User: The target is a type II toxin-antitoxin system RelE/ParE family toxin.

Target sequence: MEFNENAYSLIISETVQEQLRGIKDYISANYFSEQAGANTVRNILYGLERLEVFPEAGFDADERVGCIIYPPLKTRCIILGDYLAFYHILEDRKAVFVSDIIHSKQDYIRLFKKK

Starting minibinder: MTIEEEMAPFHARLAEAKTEEEVRKLVREAREVAKYFAFDADGESAHVVSKNFHALHDSGKNRIEWLRRQQ

Here is the predicted structure of the unmutated complex.
């Protein structure tokens, strides 16, 4: 077994990559600034890095939503400015898998319950 | 104190660690310190904390590899 004591890697899904691109485009258009869009995405990505050190920081999203969002996985959530990041701790791989980035004002409970 | 200042003594102790168990204990202790800084970190501060802990973790990994080469 490789030395892996208390170091977590961060895995960003293809879905999240598309969501981040959408956020970048929206902010860039809304503020008439490509730099504003790029900065927003960079701050989200940098904020996710705290999960590499403290993956248990997030709250229980399944409890908040009232159902298991991605069975059999436990879903956690952290707040990143105006956005919420939903993720899973994959302890066997010492990894954090980020499944969704959603604006905090969206009705994410409704979105997840339609699954 | 900064995360860099907090990590410096861990780097020094790792360089002198005599056993794999000692290295693992030091890295666990350093992680607890890093978690304190990470608890409410955002953007750039989260990035800095993560980079500092990974550097410490890499030092631990390198020390274990060195110890294994000694027999």
């Amino acid at each position: 077994m490789e030395f892996n004591e208390n170091a977590y890697s961060l895995i960003i899904s293809e879905t999240v990559q598309e969501q981040l691109r959408g956020i970048k485009d929206y902010i860039s258009a809304n503020y008439f600034s490509e730099q504003a869009g790029a900065n927003t995405v960079r701050n989200i990505l940098y904020g996710l890095e705290r999960l590499e050190v403290f993956p248990e920081a997030g709250f229980d999203a399944d409890e908040r939503v009232g159902c298991i969002i991605y069975p059999p996985l436990k879903t956690r959530c952290i707040i990143l400015g105006d956005y919420l990041a939903f993720y899973h701790i994959l302890e066997d791989r010492k990894a954090v898998f980020v499944s969704d980035i959603i604006h905090s004002k969206q009705d994410y409970i409704r979105l997840f319950k339609k699954k | 104190m900064t995360i860099e200042e907090e990590m410096a003594p861990f780097h020094a102790r790792l360089a002198e660690a005599k056993t794999e168990e000692e290295v693992r204990k030091l890295v666990r202790e350093a992680r607890e310190v890093a978690k304190y800084f990470a608890f409410d970190a955002d953007g750039e501060s989260a990035h800095v904390v993560s980079k500092n802990f990974h550097a410490l973790h890499d030092s631990g990994k390198n020390r274990i590899e060195w110890l294994r080469r000694q027999q």

Advisor: All structures and binding effects described here are computed predictions, not laboratory measurements.

User: Is the R31A variant a stronger or weaker binder than the starting design?

Advisor: Neither, it is predicted to be about on par. In helix 2, binder Arg31 touches target Asn6, hydrogen-bonds to the Val53 backbone and forms a salt bridge with Glu56. Alanine cannot make those polar links, and the binder adopts a different pose, with Ala31 against target Ala57 and Gly58. That shift may mask the loss. The starting design stays.

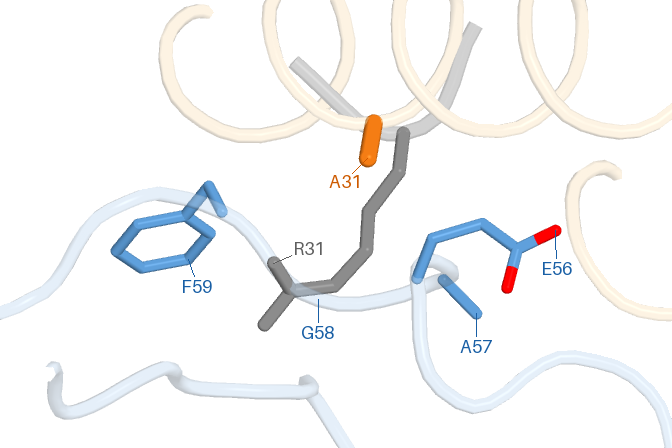
R31A near target Glu56, Ala57 and Gly58, with the old binder laid onto the new pose, the old side chain gray, the new one orange and target residues blue. Dashes in these pictures mark polar contacts in a single prediction; a bond that most other predictions lack is treated as absent in the text.

User: Explain what R28S and S50V together do to binding.

Advisor: They enhance predicted binding. In helix 3, binder Ser50 touches target Glu49 and hydrogen-bonds to Glu52, whereas valine nestles against Glu49, Arg50 and Val53. In helix 2, binder Ser28 gives up arginine's salt bridge to target Glu5. The added nonpolar contact may outweigh the lost polar ones, though neither edit is tested alone. Both carry forward.

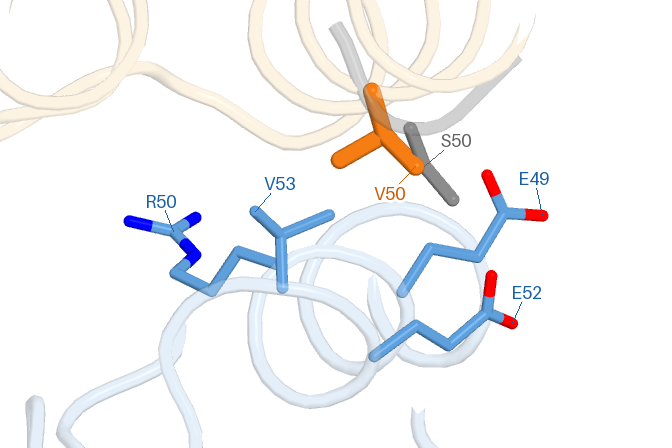
S50V beside target Glu49, Arg50, Glu52 and Val53.

User: After H47R and G60A, does binding go down?

Advisor: Yes, predicted binding falls sharply. In helix 3, binder His47 lies against target Tyr46 and hydrogen-bonds to Glu49. Arginine keeps the Tyr46 contact and makes a salt bridge with Glu49, while binder Ala60 leans on target Phe3. However, binder Val50 and His54 lose their packing against target Glu49 and Glu52, so the longer arginine may unsettle its neighbours. Both edits are dropped.

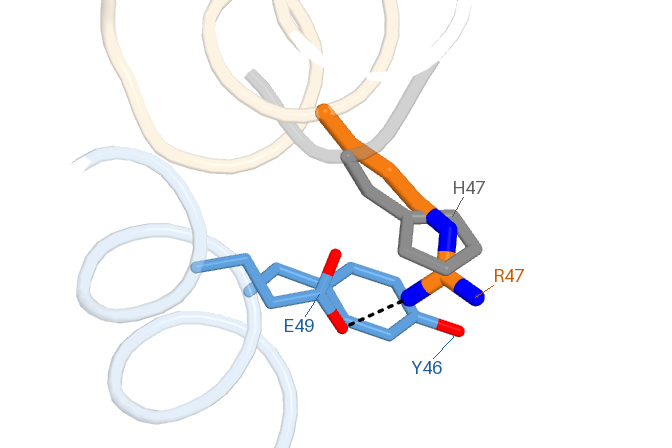
H47R beside target Tyr46 and Glu49.

User: How would you describe the impact of E44P with F53S?

Advisor: Negligible, by the prediction. Near the start of helix 3, binder position 44 moves from target Tyr46 to Asn43, and proline is often tolerated in a helix's first turn. Binder Phe53 rests on target Asn6 and Val53, while the small serine only grazes Val53 and Phe54. The contacts don't explain why losing the ring costs so little. The best design so far is unchanged.

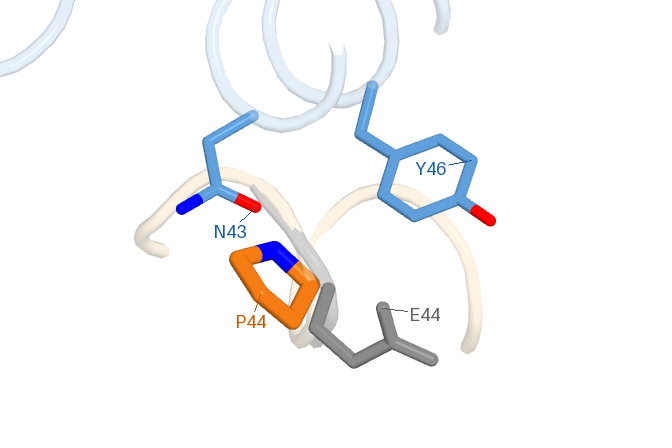
E44P beside target Asn43 and Tyr46.

User: Is the binder worse after R24Q and V50H than the best design so far?

Advisor: Yes, it is predicted to bind far worse. Beforehand, binder Arg24 in helix 2 touches target Phe3, and binder Val50 fits among target Glu49, Arg50 and Val53. The variant cannot be placed reliably, so its contacts are unknown. Histidine may be too bulky and polar for valine's spot, but either edit could be responsible. Neither is kept.

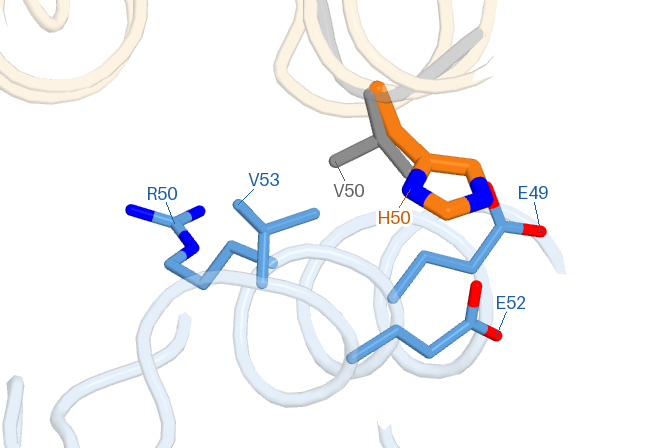
V50H near target Glu49, Arg50 and Val53, with the variant laid onto the earlier design's pose.

User: Do A46I and I64L reduce affinity?

Advisor: Yes, expected affinity drops steeply. In helix 3, binder Ala46 skims target Tyr46, Gly47 and Arg50, and binder Ile64 sits against target Phe3. No dependable arrangement emerges for the variant. Isoleucine might crowd the target, or leucine might fit its Phe3 poorly, and this round cannot separate the two. Both are discarded.

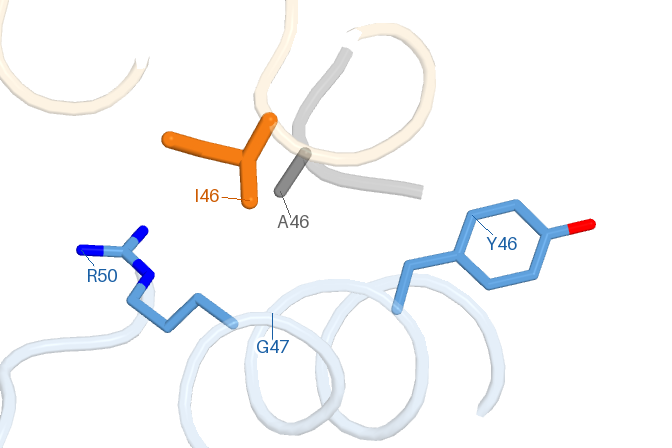
A46I beside target Tyr46, Gly47 and Arg50.

User: Does R24M with A38Q give a stronger or weaker binder?

Advisor: Much weaker, in the prediction. Binder position 24 shifts from target Phe3 to Met1. Late in helix 2, binder Ala38 touches target Phe54 and hydrogen-bonds to Arg50 through its own backbone, and glutamine still engages both partners. Binder His54 loses its packing against target Glu52, but these modest changes don't account for so large a drop. Neither edit carries forward.

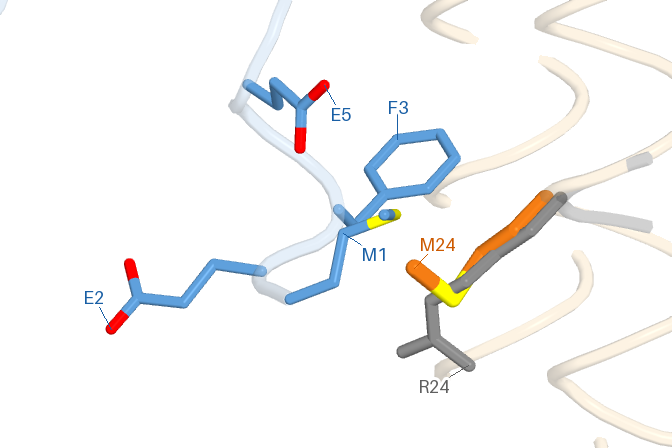
R24M beside target Met1, Glu2, Phe3 and Glu5.

User: Explain what A38G and G60A do to binding.

Advisor: They improve modelled binding. Binder Ala60 adds a methyl group against target Phe3, which glycine hardly reaches. Binder Gly38 only brushes target Arg50 and Phe54, but its neighbour Phe39 gains a backbone hydrogen bond to the former and contact with the latter. Glycine may let the end of helix 2 settle differently. The credit belongs to the pair, and both join the best design so far.

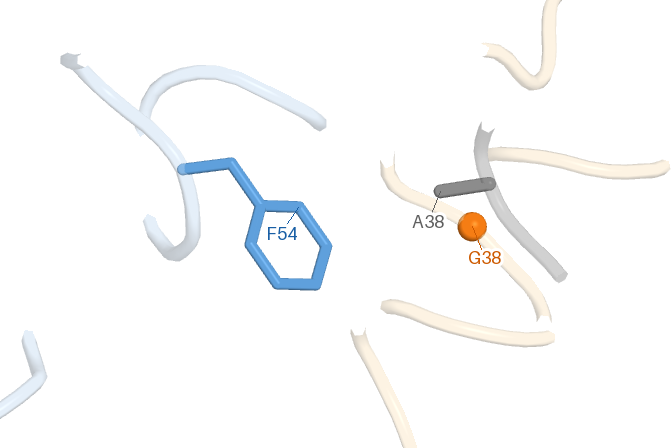
A38G beside target Phe54.

User: After H57R, does binding go down?

Advisor: No, it is predicted to go up. In helix 3, binder His57 touches target Phe3 and Ala7 and hydrogen-bonds to the Glu5 backbone. Arginine keeps the Ala7 contact and bonds to the backbones of both Phe3 and Glu5. Its reach and multiple hydrogen-bond donors probably suit this loop's exposed carbonyls. Elsewhere, the backbones of binder Gly38 and Gly43 gain bonds to target Arg50 and Asn43. The edit is kept.

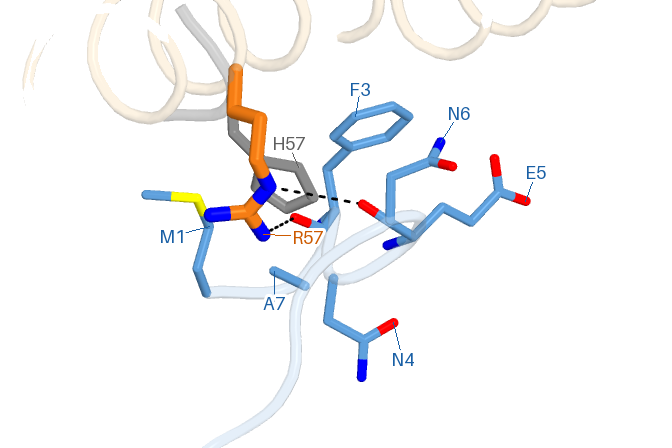
H57R beside target Phe3, Glu5 and Ala7.

User: How would you describe the impact of E44T?

Advisor: Strongly negative, according to the prediction. Binder Glu44 now forms a salt bridge with target Arg42 and lies against Tyr46. With threonine, the binder's placement becomes uncertain. A short, branched, neutral side chain may serve this spot poorly, though the earlier tolerance of proline suggests that lost charge is not the whole explanation. Glu44 stays.

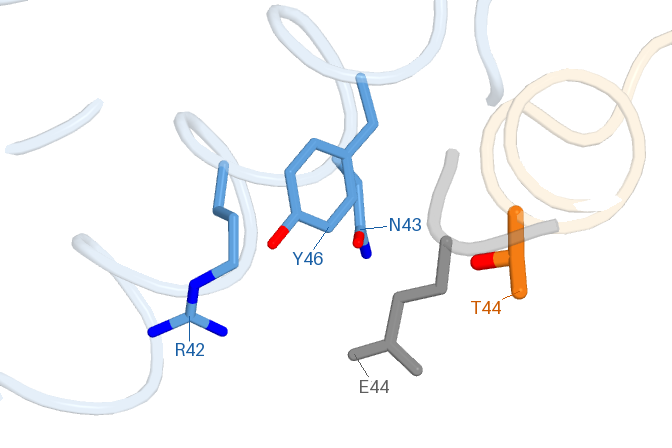
E44T beside target Arg42, Asn43 and Tyr46.

User: Is the binder worse after R31K and R68M?

Advisor: Yes, it is expected to bind worse. Binder Lys31 still touches target Asn6 and bonds to the Val53 backbone, but lacks arginine's salt bridge to Glu56. Binder Lys35 loses its bridge to that glutamate too. Arginine's forked tip may be better at holding two partners. In helix 3, binder Met68 loses arginine's faint contact with target Glu2 and could also contribute. Both edits are set aside.

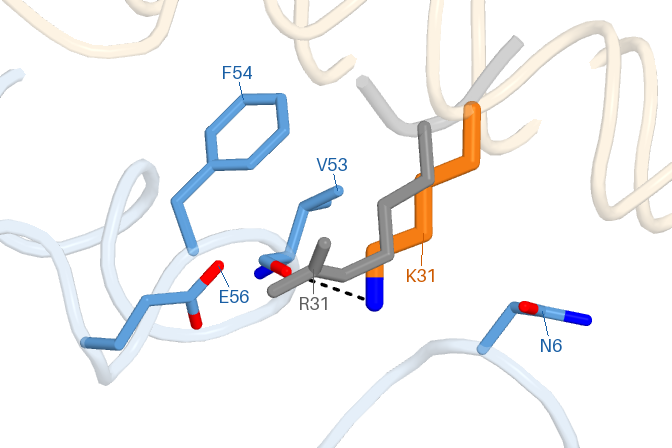
R31K beside target Asn6, Val53, Phe54 and Glu56.

User: Does A46L reduce affinity?

Advisor: Yes, it greatly reduces predicted affinity. Binder Ala46 makes only light contact with target Tyr46, Gly47 and Arg50, yet leucine leaves no trustworthy pose. Together with the isoleucine round, this suggests that the helices approach too closely here for a large side chain. Ala46 remains.

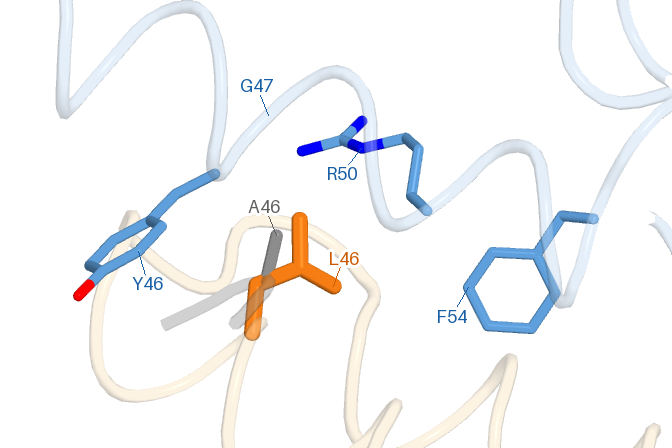
A46L beside target Tyr46, Gly47, Arg50 and Phe54.

User: Is the A41D variant stronger or weaker than the best design so far?

Advisor: Far weaker, as modelled. Binder Ala41, in the loop between helices 2 and 3, hydrogen-bonds through its backbone to target Arg50. Aspartate scarcely meets that arginine despite its opposite charge, and binder Gly38 loses its bond to it as well. The arginine seems to need well-placed backbone carbonyls, which aspartate may disturb. The edit is dropped.

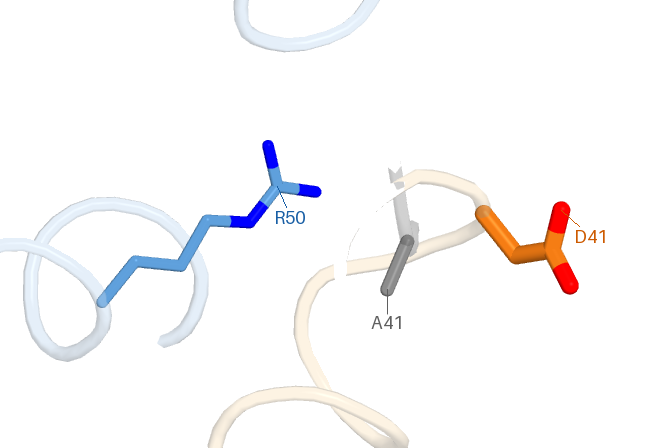
A41D beside target Arg50.

User: Explain what E44T and V50K do to binding.

Advisor: They severely impair predicted binding. The edits replace binder Glu44, which pairs with target Arg42, and binder Val50, which fits against target Glu49, Arg50 and Val53. The resulting complex is too uncertain to read. Lysine may be too long and charged, but E44T alone already causes a large drop, so lysine's share is unknown. Neither is retained.

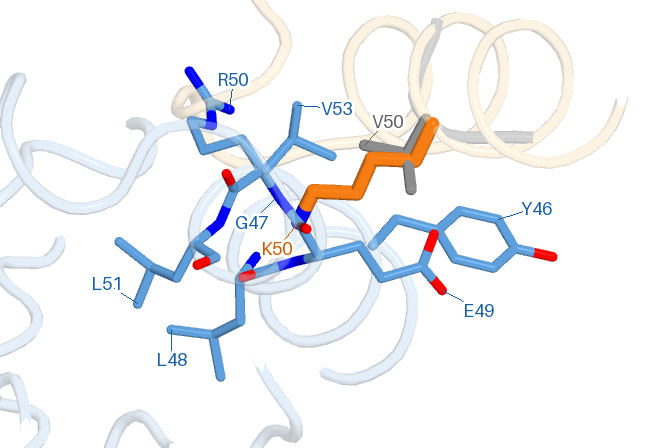
V50K near target Glu49, Arg50 and Val53, with the variant laid onto the earlier design's pose.

User: After V50E, does binding go down?

Advisor: Yes, computed binding goes far down. Binder Val50 offers a compact nonpolar surface to target Val53 and its neighbours, while the glutamate variant finds no convincing placement. Partly burying a negative charge near target Glu49 and Glu52 is a plausible cause. Val50 stays.

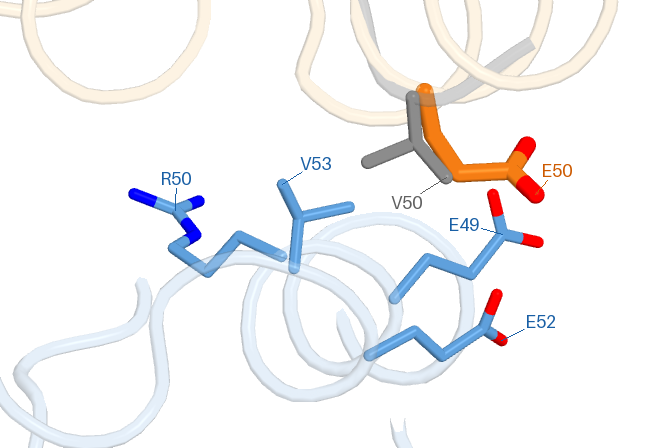
V50E near target Glu49, Arg50, Glu52 and Val53, with the variant laid onto the earlier design's pose.

User: How would you describe the impact of R57N?

Advisor: Negative, by the prediction. Binder Arg57 bonds to the backbones of target Phe3 and Glu5, whereas asparagine only grazes that loop. It can donate hydrogen bonds too, but is probably too short to make these. Arg57 is retained.

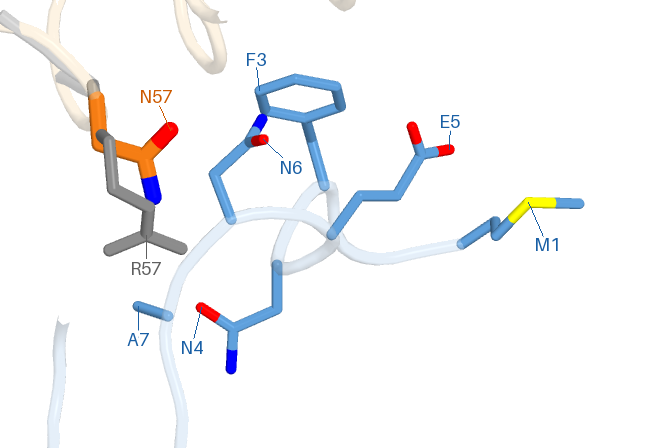
R57N beside target Phe3, Asn4, Glu5, Asn6 and Ala7.

User: Is the binder worse after E44F and D58S?

Advisor: Yes, its predicted binding is worse. Binder Phe44 keeps contact with target Tyr46 but cannot form glutamate's salt bridge to Arg42, and binder Gly38 and Gly43 lose their backbone bonds to the target. Binder position 58, in helix 3, has no consistent target contact before or after. That points toward E44F without isolating it. Neither edit is kept.

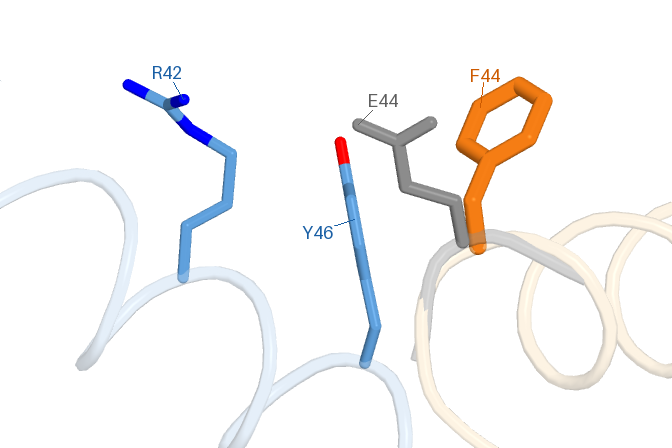
E44F beside target Arg42 and Tyr46.

User: Which design is best overall?

Advisor: The one carrying R28S, A38G, S50V, H57R and G60A. It is predicted to bind far better than the start, with a confidently modelled interface.

Its sequence: MTIEEEMAPFHARLAEAKTEEEVRKLVSEAREVAKYFGFDADGESAHVVVKNFHALRDSAKNRIEWLRRQQ

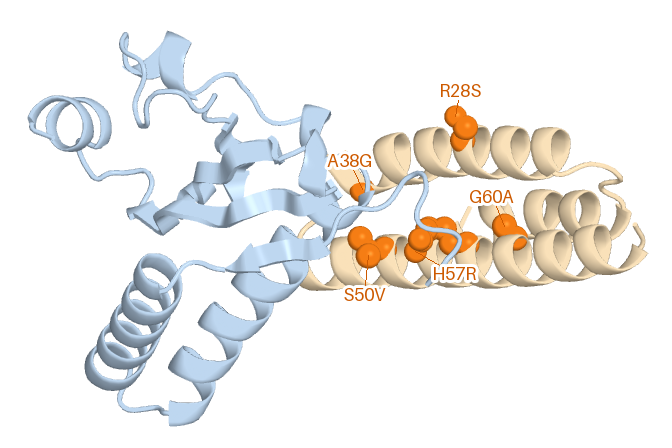
The final complex, with the target pale blue, the binder pale orange and side chains that differ from the start as orange spheres.

User: What does this target want from a binder?

Advisor: The predictions favor gripping both the target's N-terminal loop and its helical face. At the loop, they favor a long hydrogen-bond donor, binder Arg57, with binder Val27, Ala60 and Ile64 providing nonpolar cover for target Phe3.

On the helical face, they favor compact, nonpolar Val50 and small Ala46 in the binder. Around these, binder Glu44 pairs with target Arg42, binder His47 with target Glu49, and binder Arg31 and Lys35 with target Glu56. Target Arg50 is held by the backbone of binder Gly38, Phe39 and Ala41.

In the binder, the predictions argue against bulk at 46, negative charge at 41 or 50, threonine at 44 and asparagine at 57. Lys31, Gln38, Phe44, Arg47, and histidine or lysine at 50 also look unfavorable, though each appears only alongside another edit.